Nanobody swaps against NapD

The binder covers a mostly β-strand surface of the chaperone NapD from Marinobacterium, where hydrophobic side chains lie among several acidic ones. All structures here are computed, and every change in binding is a prediction rather than a measurement.

Target sequence: MDERLHIASLIVYLRTRHLAGFRRWVTGFGNLEIAMESPEGKLVLVAELPSHGAINALLEQLQERPGVLNAVLVYHEELDASRCEEPLPQPATATDVVRIAGES

Starting nanobody: QVQLQESGGGLVQAGGSLRLSCAVSGSLFRFLIYDWYRQAPGKQRELVASLLPLGSTLYADSVKGRFTITRDNAKNTVYLQMNSLKPEDTAVYYCHAGNILAPLGLGDGEYWGQGTQVTVSS

Computed backbone of the complex, before any changes:
Amino acid sequence: MDERLHIASLIVYLRTRHLAGFRRWVTGFGNLEIAMESPEGKLVLVAELPSHGAINALLEQLQERPGVLNAVLVYHEELDASRCEEPLPQPATATDVVRIAGES
Amino acid sequence: QVQLQESGGGLVQAGGSLRLSCAVSGSLFRFLIYDWYRQAPGKQRELVASLLPLGSTLYADSVKGRFTITRDNAKNTVYLQMNSLKPEDTAVYYCHAGNILAPLGLGDGEYWGQGTQVTVSS
């Protein structure tokens, strides 16, 4: 297995009558979990995948699920040793105890 | 809010072992990417190990087979088990967490510990 991993979070909008079937379908994966649900059928999913192509395939599978209105990738990161250049906390940012979310 | 606190650093002889702990406060523990970084004097910080939310791991080649990253969900704690330590492993070790839910407005984008010194003597 390569040392490259892809981590993604996604939003799925789902008709609420399909929630039970969708939860069951998700439990069939070892690399996909529902992190949060709303009563209106907005779900946050987390996936760990071997490639960008696998992310695209997951999005396609989600779009094809019964009751899924939309599936949107909201976070994606490829992880490997190249991350060794990430900066440490500095005076221009607070200590990592409290930080502003998302760097957005 | 998420806070990270490292412990377990110290002085150890070459060939020895040490376990670093990173205690994590807050409700996001399950959905963070956990990393251990290290920085030796005069060197760039380097990634040592990563643990993804669903359990996948990644190791730098220099530590593969010697270091193991794990977590204990019941204790909200991430560990780095360091075996067969070498003088080259001497560094400040930092716990880091990346927040994959931050684009949804749930917490900050990342969190850093203060670091813990590991010194491996010959």

Numbering runs sequentially along each chain, not by an antibody scheme. Every swap is on the binder, and each design is compared with the parent, the best design so far.

G98K adds a side chain in CDR3, where the glycine has no steady contact with the target. Binding-wise, the variant is predicted to be improved. The pose shifts, and K98 packs against target E77 and forms a salt bridge with it. Pairing with this acid is the likely gain, and the design becomes the parent.

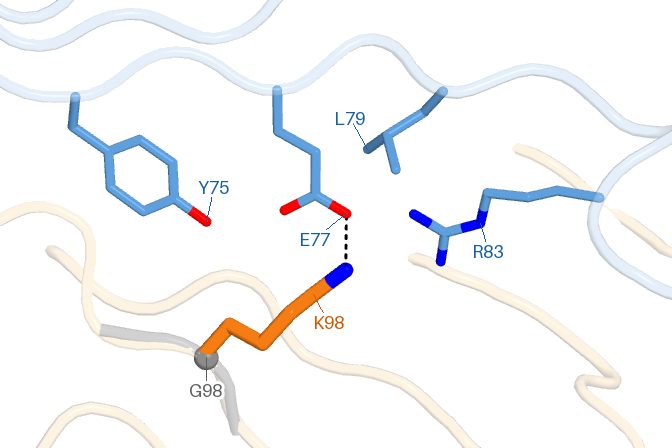
G98K near target Y75, E77, L79 and R83, with the old binder laid onto the new pose, the old residue gray, the new one orange and the target blue. These views use one predicted model apiece and draw its polar contacts as dashes; some don't hold up in repeat predictions, and the text doesn't count them.

R30Y/L58Y replaces a CDR1 arginine salt-bridged to target E33 and a CDR2 leucine resting on target L5, L79 and D80. In models of the complex, this design binds far less favorably than the parent. The pose moves, Y30 finds no steady partner, and Y58 only grazes target L79 and C84. Losing either the charge pair or the leucine's fit could explain it, and the parent stays.

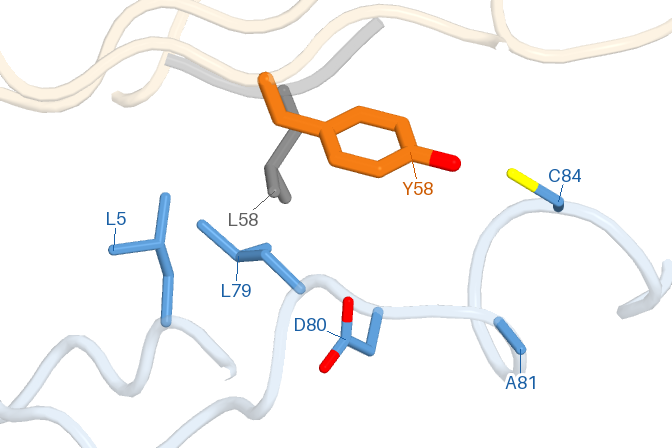
L58Y with target L5, L79, D80, A81 and C84.

I33V/S50H trims a CDR1 residue that touches target I7 and enlarges a CDR2 serine with no stable contact. The binder bearing both is predicted to outperform the parent. V33 still reaches I7 and H50 now lies against target L79, though a few contacts elsewhere lapse. The added cover on that leucine may help, but neither swap is tested alone. Both are carried forward.

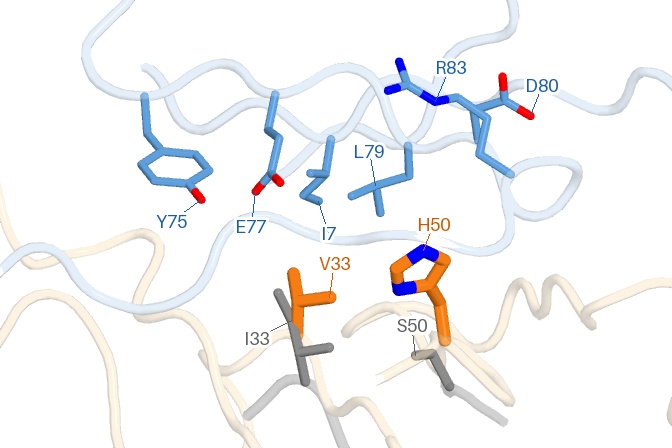
I33V/S50H with target I7, Y75, E77, L79, D80 and R83.

F31W enlarges the CDR1 ring that sits on target A35. Computed affinity increases relative to the parent. In a shifted pose, W31 spans both A35 and V46 of the target, while CDR3 gives up a little packing. The small alanine probably leaves room for a broad ring to bury more hydrophobic surface. This design is the new parent.

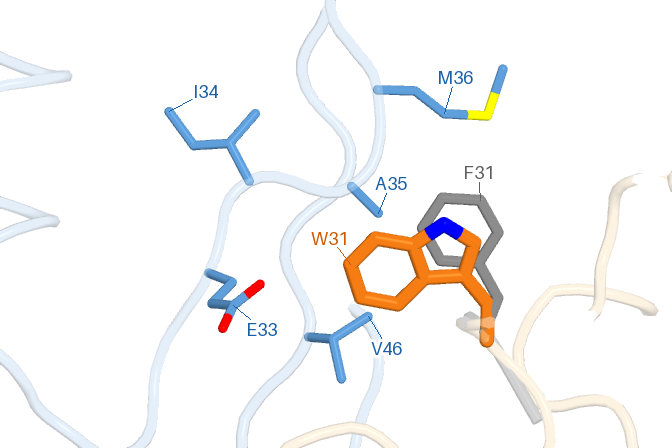
F31W with target E33, A35, M36 and V46.

W31H/L54E changes that tryptophan along with a CDR2 leucine that contacts target N31, L32, E33, V46 and E48 and makes a backbone hydrogen bond to E48. My read of the prediction is a large loss in affinity. No reliable pose emerges, so the new contacts are unknown. Histidine offers less hydrophobic surface, and a glutamate near target E33 and E48 would plausibly be repelled. The pair is dropped.

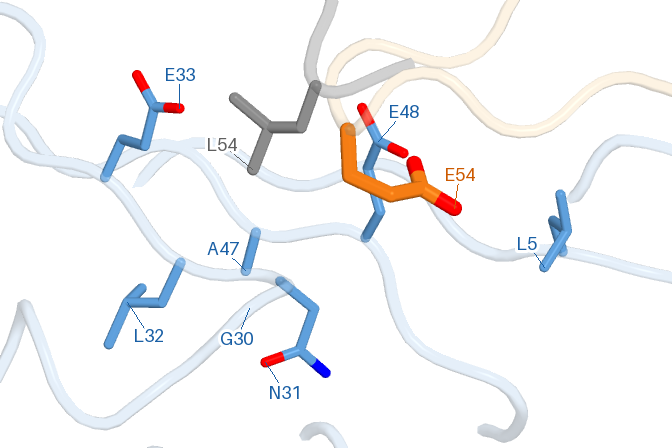
L54E laid onto the parent's pose, with target L5, N31, L32, E33 and E48.

L52D/P53A alters two CDR2 neighbors, the leucine lying on target L5, E48 and L79, and the proline on target I7 and V46. With these swaps, predicted affinity falls steeply, and the parent stands. Here too the binder cannot be placed with confidence. Aspartate would bring negative charge close to E48 and alanine would remove the proline ring, so either could be responsible.

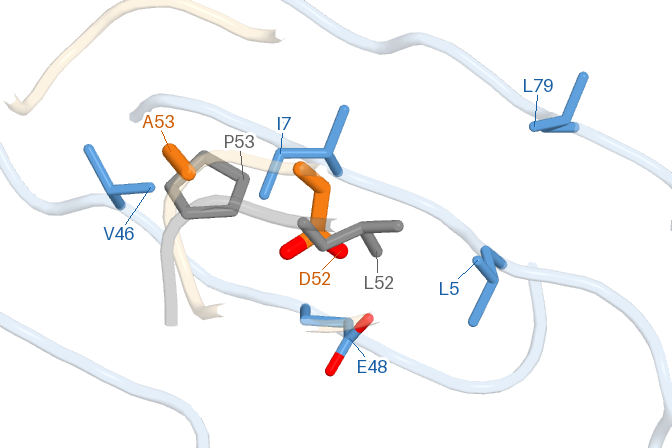
L52D/P53A with target L5, I7, V46, E48 and L79.

G109F puts a ring on a CDR3 glycine that makes no lasting contact. Binding-wise, the modelled variant is essentially unchanged. The pose shifts and F109 meets V97 and V98 near the target's C-terminus. The contacts do not explain why this added packing brings no gain. The swap is not kept.

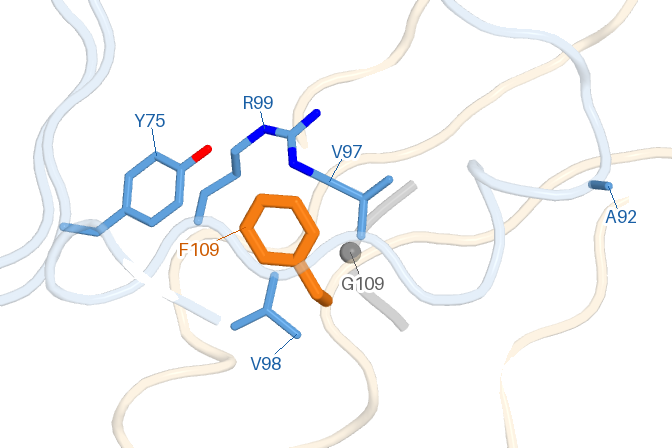
G109F with target Y75, A92, V97, V98 and R99.

I100L/E110S changes two CDR3 residues. The isoleucine nestles against target I7, V46 and Y75, with a backbone hydrogen bond to target S9, while the glutamate only brushes target P89. In the computed complex, the design binds less favorably than the parent and is set aside. The pose shifts, but L100 keeps all the same partners, and S110 has no steady one. The contacts give no clear cause.

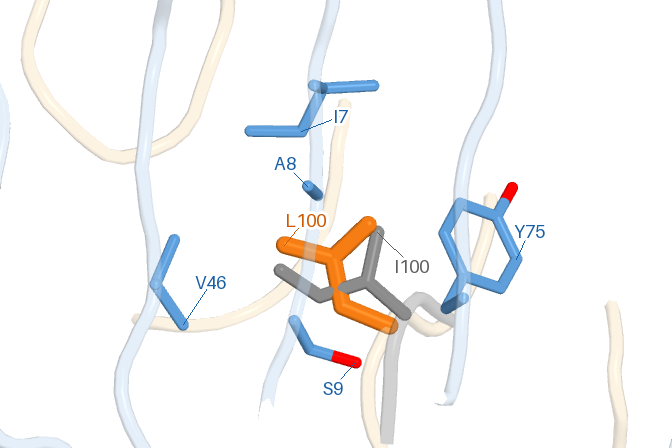
I100L with target I7, A8, S9, V46 and Y75.

L52R/G55K brings two positive charges into CDR2, replacing the leucine on target L5, E48 and L79 and a glycine that skims E48. The binder bearing them is predicted to underperform the parent by a wide margin. R52 hydrogen-bonds to the backbone of target R4 and packs on L5, I7 and E48, but leaves L79, while K55 hardly reaches E48. The pose moves, and the salt bridge from framework K64 to target E3 disappears. Position 52 may suit neither charge, though both tests include a second swap. The parent is retained.

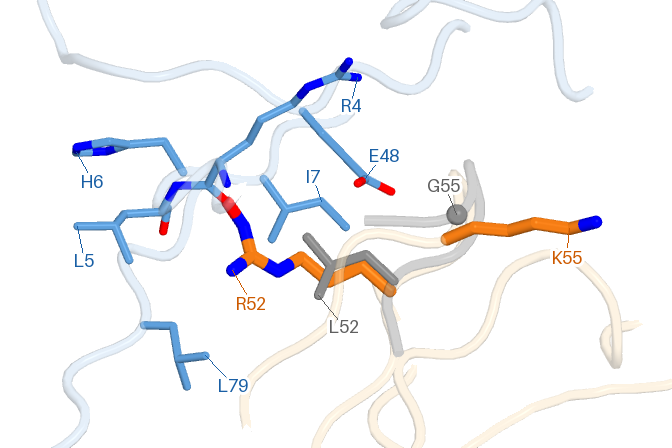
L52R/G55K with target R4, L5, I7, E48 and L79.

P53V changes only the CDR2 proline that covers target I7 and V46. Predicted affinity decreases sharply relative to the parent, which stays. V53 keeps V46 and gains a backbone hydrogen bond to target E48, but loses I7. Other contacts rearrange: binder W31 leaves V46, V33 leaves I7, and the K64 salt bridge breaks. Hydrophobicity alone seems insufficient here, perhaps because the proline also shapes the loop.

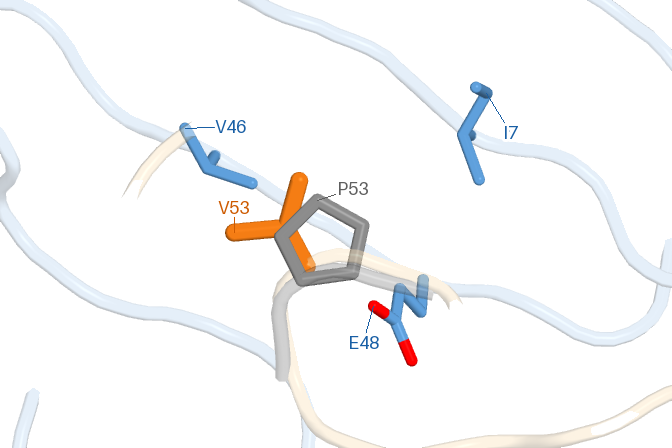
P53V with target I7, V46 and E48.

I100L/E110A revisits the CDR3 isoleucine on target I7, V46 and Y75 and the glutamate at the edge of target P89. I read the prediction as a probable loss in affinity, so neither swap is kept. L100 again preserves the contacts, and A110 makes no steady ones. Isoleucine's branching may fit better, or the glutamate may matter. Both designs change both positions, so the causes cannot be separated.

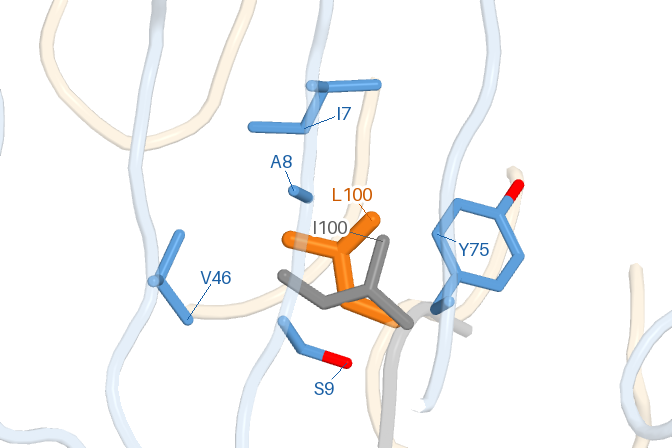
I100L with target I7, A8, S9, V46 and Y75.

P53N puts a polar amide in place of the proline on target I7 and V46. With it, the expected affinity for the target falls a long way, and the parent holds. In a shifted pose, N53 makes a backbone hydrogen bond to target E48 but packs on neither hydrophobic residue. Valine and asparagine both gain that bond and both lose I7, which suggests that the proline's fit and rigidity are worth more.

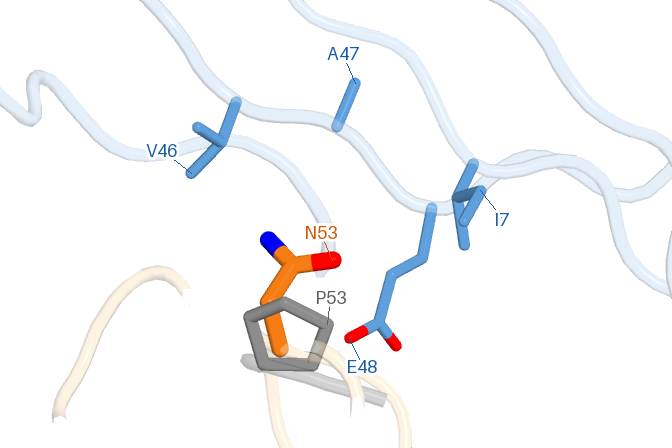
P53N with target I7, V46, A47 and E48.

L58K replaces the CDR2 leucine that now lies across target E3, L5 and L79. Binding-wise, the variant is predicted to be impaired, and it is not carried forward. K58 keeps L5 and hydrogen-bonds to the backbone of E3, but loses L79, and binder K64 no longer pairs with E3. The lysine seems to give up hydrophobic cover without gaining a salt bridge of its own.

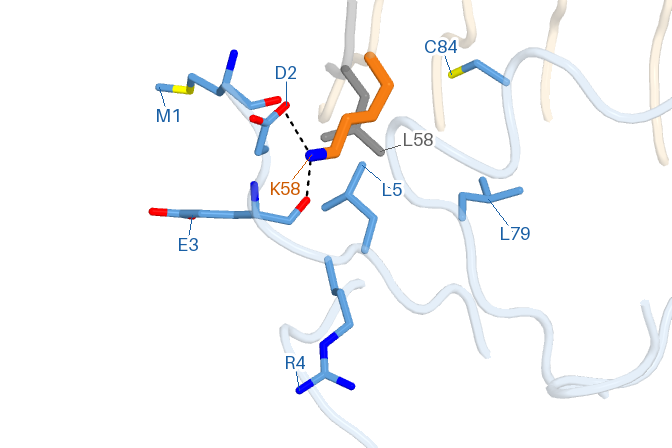
L58K with target E3, L5, L79 and C84.

S56L/P103I changes a CDR2 serine that hydrogen-bonds to target E48 through both side chain and backbone, and a CDR3 proline on target V74 and Y75. In the models, this design binds much less favorably than the parent and is dropped. L56 packs on target L5 and E48 and keeps the backbone bond, but has no hydroxyl to offer. I103 holds V74 and loses Y75. Either loss could account for the result.

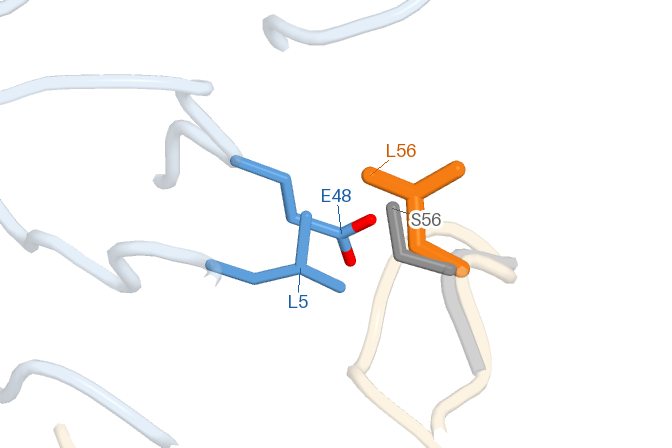
S56L with target L5 and E48.

L58S shrinks the CDR2 leucine spanning target E3, L5 and L79. The binder bearing it is predicted to underperform the parent, which remains in place. S58 makes only glancing contact with target L5 and A81. Tyrosine, lysine and serine all weaken or lose the packing on L79, so leucine probably has the right reach and shape to bridge L5 and L79.

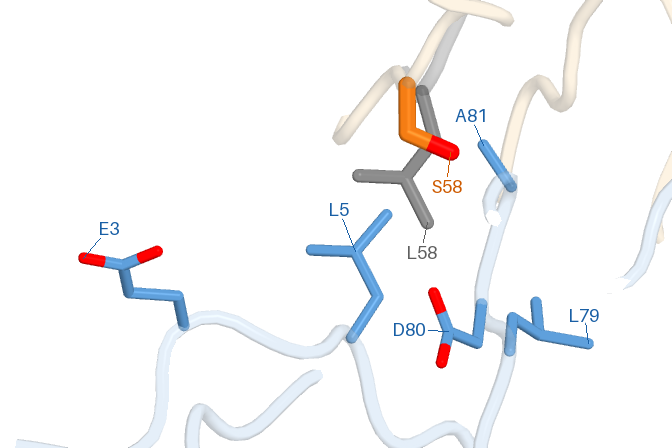
L58S with target E3, L5, L79, D80 and A81.

Y59V removes a CDR2 ring that only just reaches target A81. Computed affinity roughly matches the parent's. V59 touches A81 just as lightly, so this position probably contributes little. The swap is not adopted.

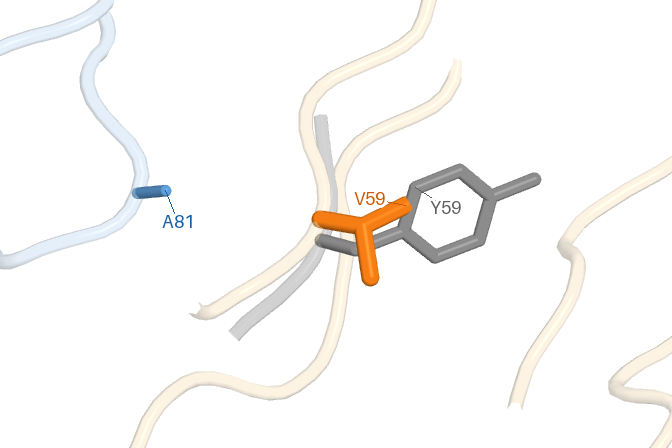
Y59V with target A81.

The best design overall carries F31W/I33V/S50H/G98K. It is predicted to bind far more favorably than the starting nanobody, with a confidently modelled interface.

Final sequence: QVQLQESGGGLVQAGGSLRLSCAVSGSLFRWLVYDWYRQAPGKQRELVAHLLPLGSTLYADSVKGRFTITRDNAKNTVYLQMNSLKPEDTAVYYCHAKNILAPLGLGDGEYWGQGTQVTVSS

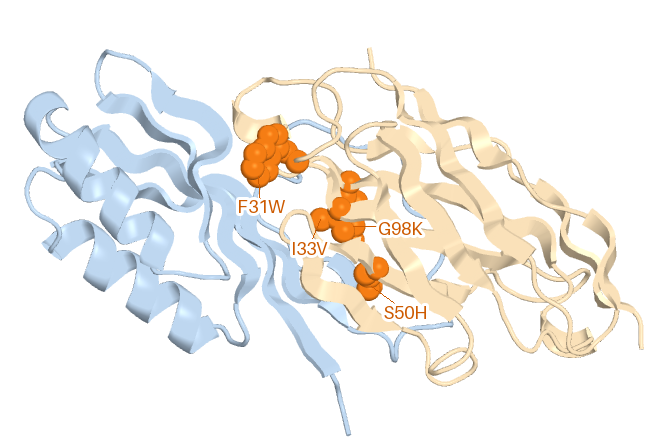
The final complex, with the target pale blue, the binder pale orange and the side chains that differ from the start shown as orange spheres.

The predictions favor close hydrophobic cover of target L5, I7, A35, V46 and L79. On the binder, that means a broad aromatic at 31, proline at 53 and leucine at 58, the positions best supported by single swaps. Binder L52, L54, I100 and P103 also carry the interface, and V33 and H50 are favored together, though all of these are tested only in pairs.

Around that core, the models favor partners for the target's acids, most clearly binder K98 for E77. The final design also keeps R30 for E33, K64 for E3 and the S56 hydroxyl for E48. They argue against replacing P53, against a polar residue at 58 and, less directly, against charge at 52 or 54. A ring added at 109 or removed at 59 makes little predicted difference.